# Swapping side chains on a minibinder for a bacterial helix-turn-helix protein

The target is a bacterial helix-turn-helix domain-containing protein, possibly just one domain of it.

Target sequence: MSQFSRLLTTKALADRWGVSNRSLEGRRLRGEGPPFVKIGASVRYRLEDVEAWLVAQTRQSTSDQGPDQDAA

Starting binder: QIRISRELREIARRYLILEDRLTEAKEAYDASGGKSPRLERIIIRYWDLLDRLLDRAMELINAELEEAGEEKMTEEEFARFFRALLAEAAQ

The predicted pose of the binder on its target:
């Protein structure tokens, strides 16, 4: 299938989203962020899992009436 | 066949200490009802320190692999290696 060499640090994911590292970590502490994996106590994000999570969140929170870019 | 250097063992020891402190901070955070901004800040700091140690370990391992003419570890290979390193250091 696809390789999984694209693990993102918290900082890298926060940078991609244009949010602060602290904001993402706060959401994670409250159980409100995207899925992650652990290396010891350190958190890493699989890019494909985060993208799938974003799609699932969008479909849950809207009626699917707006422009949907899910063509790929 | 990566040699476990003195520096890698020291990183693993420091990592385990910070993990214990993170666990204690998370337990205190839960006992506070999950509403302590001070404990949240402390937990986030421990996460940041743990990330820096992990990054340093990866740098050392990949430098050794490059010196031996070998390819860098994938993230998944590194995760398995580092977990084993921590388990060994915990004994």
């Amino acid at each position: 299938m696809s390789q999984f060499s694209r693990l993102l640090t918290t900082k890298a994911l926060a940078d991609r989203w244009g949010v602060s590292n602290r904001s993402l970590e706060g959401r994670r502490l409250r159980g409100e962020g995207p899925p992650f994996v652990k290396i010891g106590a350190s958190v890493r994000y699989r890019l494909e899992d985060v993208e799938a999570w974003l799609v699932a969140q969008t479909r849950q929170s809207t009626s699917d009436q707006g422009p949907d870019q899910d063509a790929a | 066949q990566i040699r476990i250097s003195r520096e890698l063992r020291e990183i693993a020891r420091r990592y385990l200490i910070l993990e214990d402190r993170l666990t204690e901070a998370k337990e205190a955070y839960d006992a506070s009802g999950g509403k302590s901004p001070r404990l949240e800040r402390i937990i986030i700091r421990y996460w940041d320190l743990l990330d820096r140690l992990l990054d340093r370990a990866m740098e050392l391992i990949n430098a050794e692999l490059e010196e031996a003419g070998e390819e860098k570890m994938t993230e998944e290979e590194f995760a398995r290696f580092f977990r084993a390193l921590l388990a060994e250091a915990a004994q």

Every structure and outcome here is a computer prediction, not an experimental measurement.

## 1. Ile44→Leu/Phe82→Leu

The starting binder is the baseline. Its Ile44, in helix 2, rests against target Glu25, and Phe82, in helix 3, against target Ile39. What does leucine do at both positions?

Result: The pair is predicted to impair binding. Leu44 reaches target Arg22 as well as Glu25, and Leu82 still meets Ile39. The contacts offer no clear explanation.

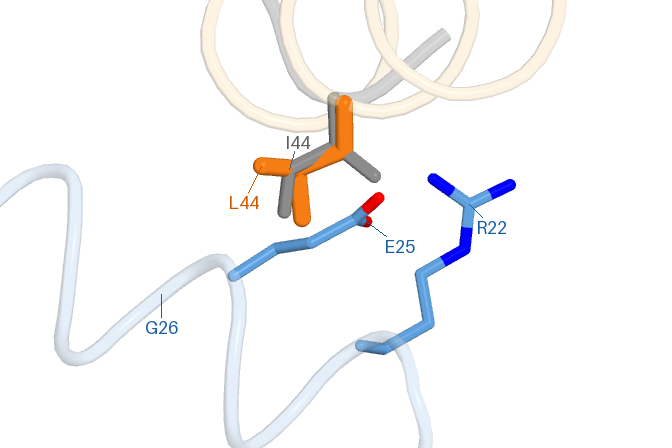
Ile44→Leu beside target Arg22, Glu25 and Gly26, with the old side chain gray, the new one orange and target residues blue. Here and below, any dashes link polar atoms that lie close in one sampled model; the description keeps to bonds found in a majority of the models.

## 2. Leu22→Glu/Glu40→Gln

Binder Leu22, in helix 1, grazes target Ala41, while Glu40, in helix 2, lies against target Leu29. What follows from adding one negative charge and removing another?

Result: This mutant is predicted to impair binding. Gln40 keeps its contact, but Glu22 makes no lasting one. Losing a small hydrophobic contact may outweigh a new one between binder Glu76 and target Phe4.

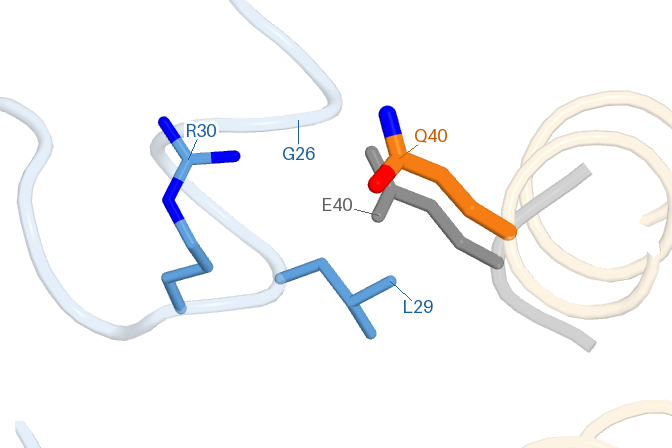
Glu40→Gln with target Gly26, Leu29 and Arg30.

## 3. Ile43→Val/Asp51→Tyr

In helix 2, Ile43 touches target Leu29. Asp51 forms a salt bridge with target Arg44 but sits near the like-charged target Glu25. How do a shorter branch and an uncharged ring fare?

Result: The swaps are predicted to impair binding severely, and no reliable bound arrangement emerges. Tyrosine cannot form the salt bridge and may crowd the site, though valine could share the blame.

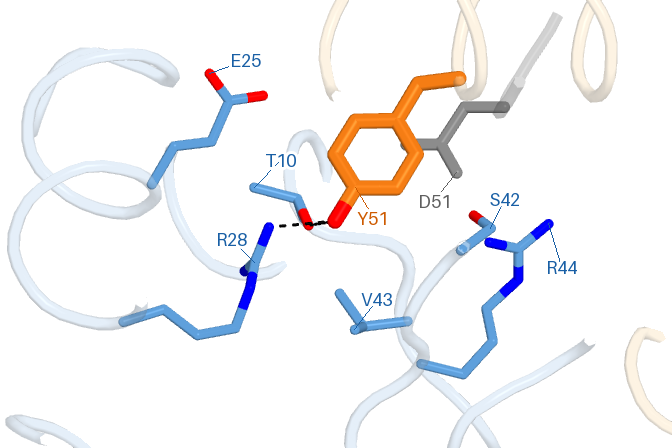
Asp51→Tyr amid target Thr10, Glu25, Arg28, Ser42, Val43 and Arg44.

## 4. Glu19→Leu/Asp51→Thr

Binder Glu19, in helix 1, touches target Ala41 and hydrogen-bonds to its backbone. Asp51 pairs with target Arg44. What happens without these two acids?

Result: Again the mutant is predicted to impair binding severely, leaving its placement uncertain. Leucine's side chain cannot hydrogen-bond, and β-branched threonine often suits helices poorly. Either could matter.

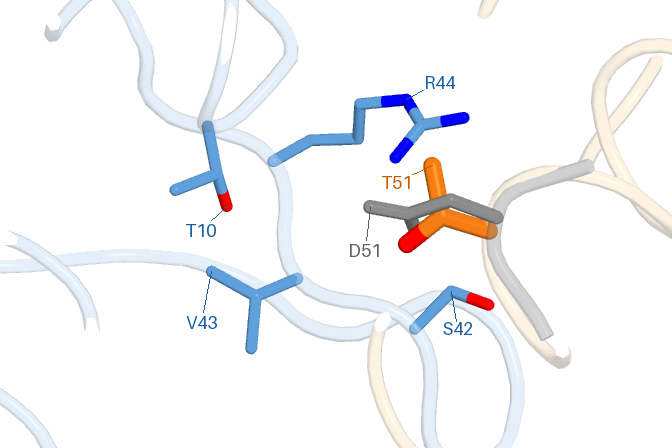
Asp51→Thr, overlaid on the baseline's pose, with target Thr10, Ser42, Val43 and Arg44.

## 5. Leu54→Met/Phe82→Leu

Binder Leu54 and Phe82 press on Ile39, in a target strand, from helices 2 and 3. How does a different hydrophobic pair compare?

Result: It is predicted to impair binding greatly. Met54 meets target Ser42 instead, and Leu82 has no stable partner. Both contacts with Ile39 are gone, which suggests that shape matters here as well as hydrophobicity.

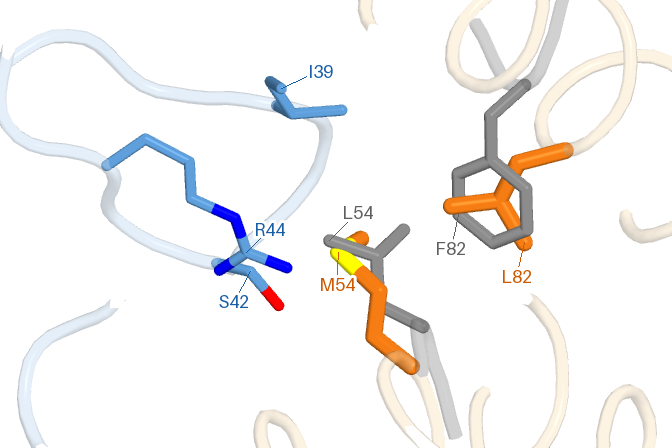
Leu54→Met/Phe82→Leu around target Ile39, Ser42 and Arg44.

## 6. Ile43→Phe/Arg83→Lys

Binder Ile43 leans on target Leu29, and Arg83, in helix 3, hydrogen-bonds to the backbone of target Lys38. What do a ring and a different base bring?

Result: Predicted binding is essentially unchanged, so the baseline stays. Phe43 still meets Leu29, while Lys83 only brushes target Lys38 and Ile39. A new hydrogen bond from binder Trp47 to the backbone of target Ala41 may offset the lost one.

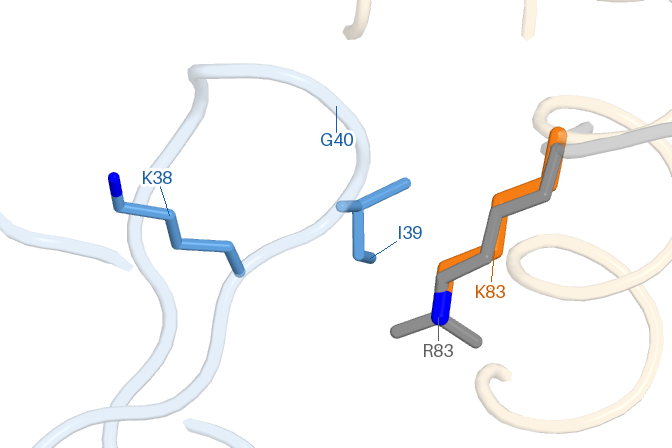
Arg83→Lys beside target Lys38, Ile39 and Gly40.

## 7. Ile44→Phe/Glu75→Asp

Binder Ile44 touches Glu25 on a target helix, and Glu75, in helix 3, lies against Leu7 in a target loop. What if the first grows and the second shortens?

Result: The pair is predicted to improve binding and becomes the baseline. Phe44 spreads over target Arg22, Glu25 and Gly26, where glycine's lack of a side chain plausibly leaves room for a ring. Asp75 keeps touching Leu7 and adds a hydrogen bond to its backbone. Either swap, or both, may be responsible.

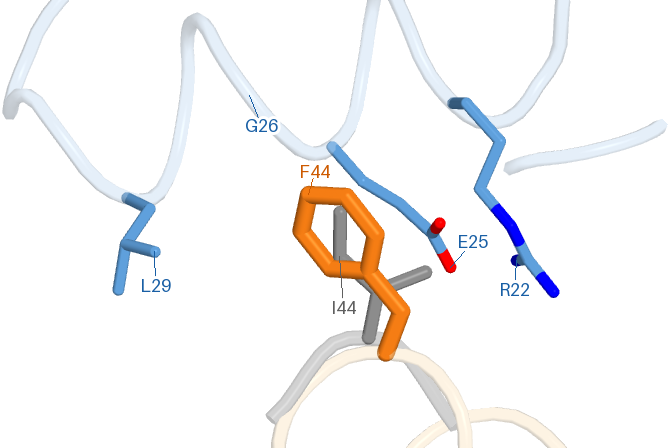
Ile44→Phe with target Arg22, Glu25, Gly26 and Leu29.

## 8. Ala79→Glu/Leu86→Val

In helix 3, Ala79 sits against target Ile39, and Leu86 skims target Gly40. How does the interface respond to a longer, charged residue and a shorter hydrophobic one?

Result: Together they are predicted to impair binding. Glu79 still touches Ile39, but Val86 finds no lasting partner. Binder Phe82 leaves Ile39 and Asp75 loses its hydrogen bond, so glutamate may be nudging helix 3 aside.

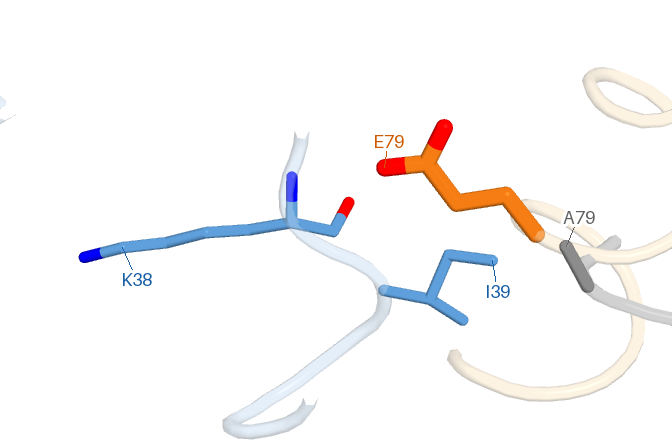
Ala79→Glu next to target Lys38 and Ile39.

## 9. Tyr15→His/Asp51→Ser

Binder Tyr15, in helix 1, hydrogen-bonds to target Ser42 and to the backbone of target Ile39, Ala41 and Ser42. Asp51 has its salt bridge to target Arg44. What do two smaller polar residues do?

Result: This mutant is predicted to improve binding, and both swaps enter the baseline. His15 simply rests on Ser42, while Ser51 hydrogen-bonds to Arg44 through both side chain and backbone. Binder Leu50 now touches Ala41, and its backbone bonds to Ser42. Smaller side chains may let helix 2 settle closer, although binder Arg52 now approaches the like-charged target Lys11.

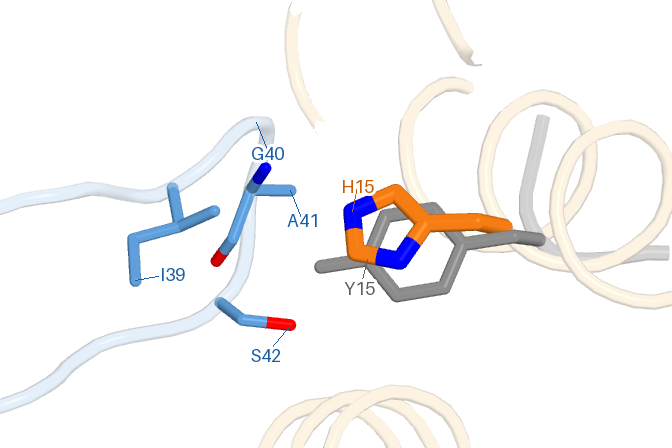
Tyr15→His beside target Ile39, Gly40, Ala41 and Ser42.

## 10. His15→Tyr/Thr74→Ser

Binder His15 touches target Ser42, whereas Thr74, in a loop, has no regular target contact. What happens when tyrosine returns alongside a trimmed loop residue?

Result: The combination is predicted to impair binding. Tyr15 regains its hydrogen bonds, and Ser74 stays clear of the target. However, binder Leu50 loses target Ala41, Leu54 loses target Arg44, and Asp75 loses its hydrogen bond. Tyrosine's bulk probably costs more than its bonds repay, though Ser74 could contribute.

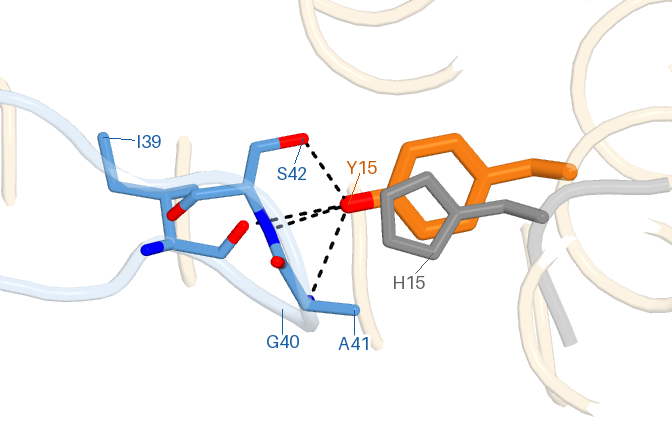
His15→Tyr with target Ile39, Gly40, Ala41 and Ser42.

## 11. Ile2→Leu/Lys26→Leu

Neither Ile2 nor Lys26, both in helix 1, consistently touches the target. Does leucine at these positions make a difference?

Result: Predicted binding stays about level, and the baseline is kept. Leu2 makes no lasting contact and Leu26 only grazes target Leu29, so both positions appear peripheral.

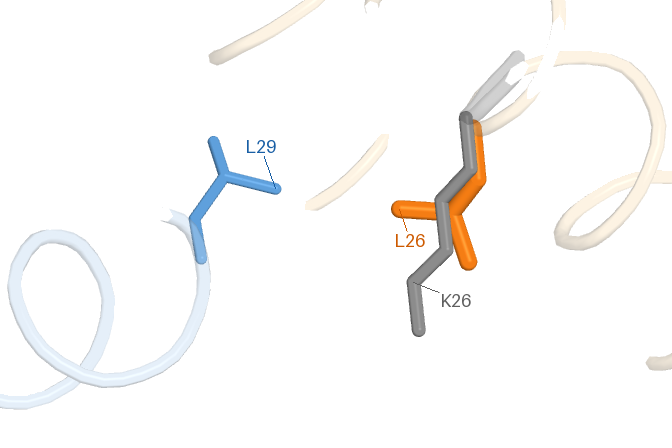
Lys26→Leu near target Leu29.

## 12. Phe44→Leu/Leu54→Ile

Binder Phe44 covers target Arg22, Glu25 and Gly26, while Leu54 touches target Ile39, Ser42 and Arg44. How do these two hydrophobic swaps in helix 2 fare?

Result: They are predicted to impair binding sharply. Leu44 misses Gly26, and Ile54 misses Arg44. Binder Asp75 also loses its hydrogen bond, and Glu76 its salt bridge to target Arg46. A poorer fit along helix 2 may thus unsettle helix 3.

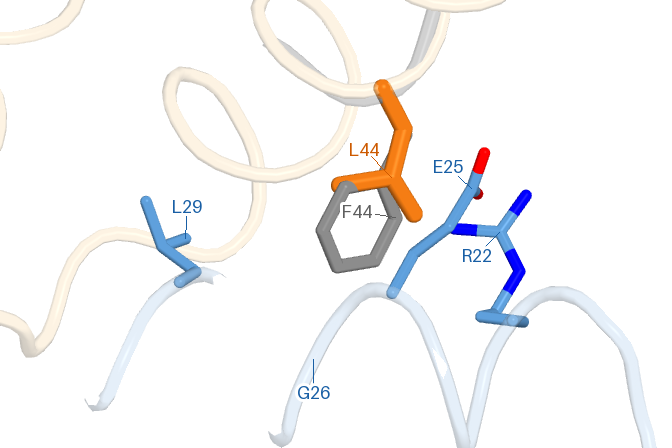
Phe44→Leu with target Arg22, Glu25, Gly26 and Leu29.

## 13. Glu19→Lys/Leu22→Tyr

Binder Glu19 lies against Ala41 in a target loop, and Leu22 just reaches the same residue. What do a reversed charge and a larger side chain do here?

Result: The mutant is predicted to impair binding severely, with no dependable placement on the target. Lysine might be repelled by target Lys38, or tyrosine might crowd the loop, but both are conjectures.

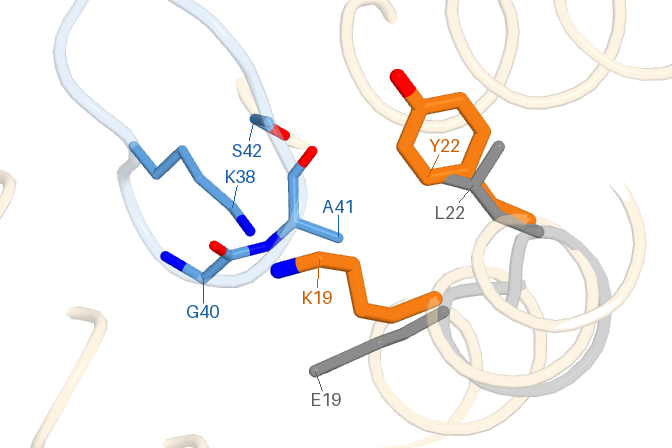
Glu19→Lys/Leu22→Tyr, overlaid on the baseline's pose, with target Lys38, Gly40, Ala41 and Ser42.

## 14. Asp55→Glu/Asp75→Ala

Binder Asp55, in helix 2, forms a salt bridge with target Arg44. Asp75 touches target Leu7 and bonds to its backbone. What comes of lengthening one acid and removing the other?

Result: These swaps are predicted to impair binding greatly, and the complex cannot be modelled with confidence. Alanine cannot supply the side-chain hydrogen bond, and glutamate's extra length may misalign the salt bridge.

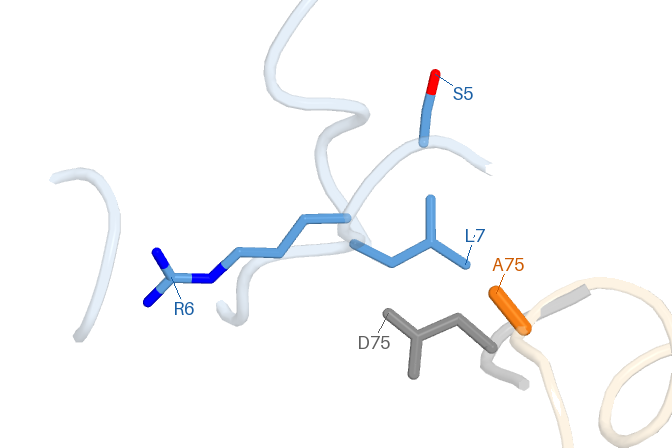
Asp75→Ala, overlaid on the baseline's pose, with target Ser5, Arg6 and Leu7.

## 15. Asp75→Pro/Phe82→Asn

Helix 3 meets target Leu7 through Asp75 and target Ile39 through Phe82. How do proline and a small amide serve in their place?

Result: The pair is predicted to impair binding severely, again without a trustworthy bound structure. Proline lacks the carboxylate and asparagine offers little hydrophobic surface, so helix 3 may lose both footholds.

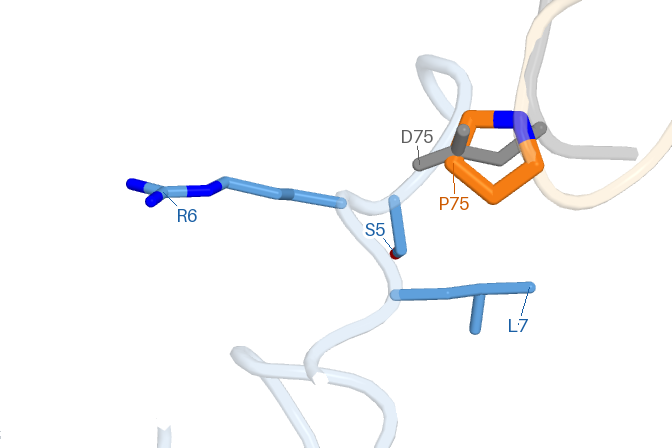
Asp75→Pro, overlaid on the baseline's pose, with target Ser5, Arg6 and Leu7.

## 16. Trp47→Asp/Phe82→Tyr

Binder Trp47, in helix 2, spans target Glu25, Arg28 and Leu29, and Phe82 rests on target Ile39. What happens when one ring becomes an acid and the other gains a hydroxyl?

Result: This mutant is predicted to impair binding heavily. Asp47 forms a salt bridge with Arg28 and Tyr82 keeps Ile39, but binder Glu76 separates from target Arg46. The new ion pair probably cannot replace tryptophan's broad packing.

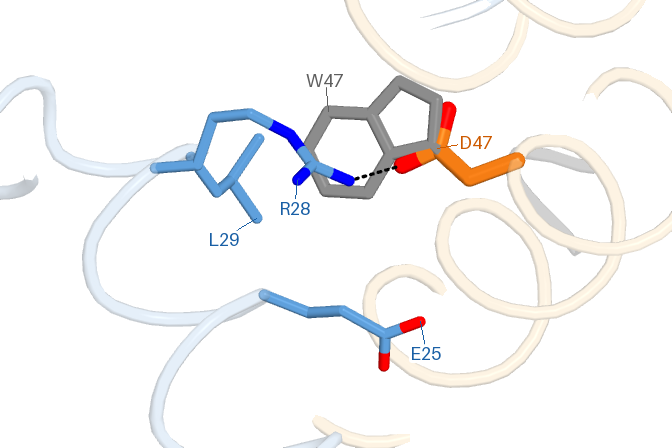
Trp47→Asp beside target Glu25, Arg28 and Leu29.

## What the predictions favor

The best design is mutant 9, carrying Tyr15→His/Ile44→Phe/Asp51→Ser/Glu75→Asp. It is predicted to improve binding greatly over the start, and its interface is modelled with confidence.

Final binder: QIRISRELREIARRHLILEDRLTEAKEAYDASGGKSPRLERIIFRYWDLLSRLLDRAMELINAELEEAGEEKMTDEEFARFFRALLAEAAQ

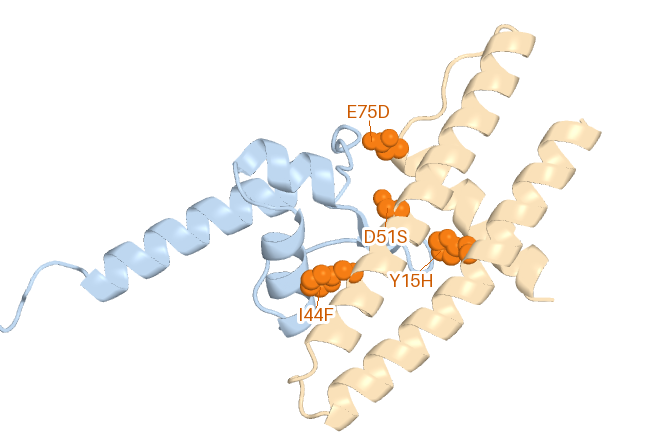
The whole final complex, with the target pale blue, the binder pale orange and side chains that differ from the start as orange spheres.

Because every mutant pairs two swaps, preferences at single positions remain inferences. Against the target helix from Arg22 to Leu29, the predictions favor broad aromatic side chains at binder positions 44 and 47. Around target Ile39, they favor Leu54, Phe82 and a small Ala79.

Near target Ser42 and Arg44, they favor compact polar residues, His15 and Ser51, though threonine at 51 is in a poorly predicted mutant. Acids complete the interface: Asp55 pairs with target Arg44, Glu76 with target Arg46, and Asp75 with the backbone of target Leu7, while Glu19 rests on target Ala41.

The predictions argue against shrinking the aromatic side chains at 44, 47 and 82, reshaping Leu54, adding bulk at 15, 51 or 79, and removing the acids at 19 or 75.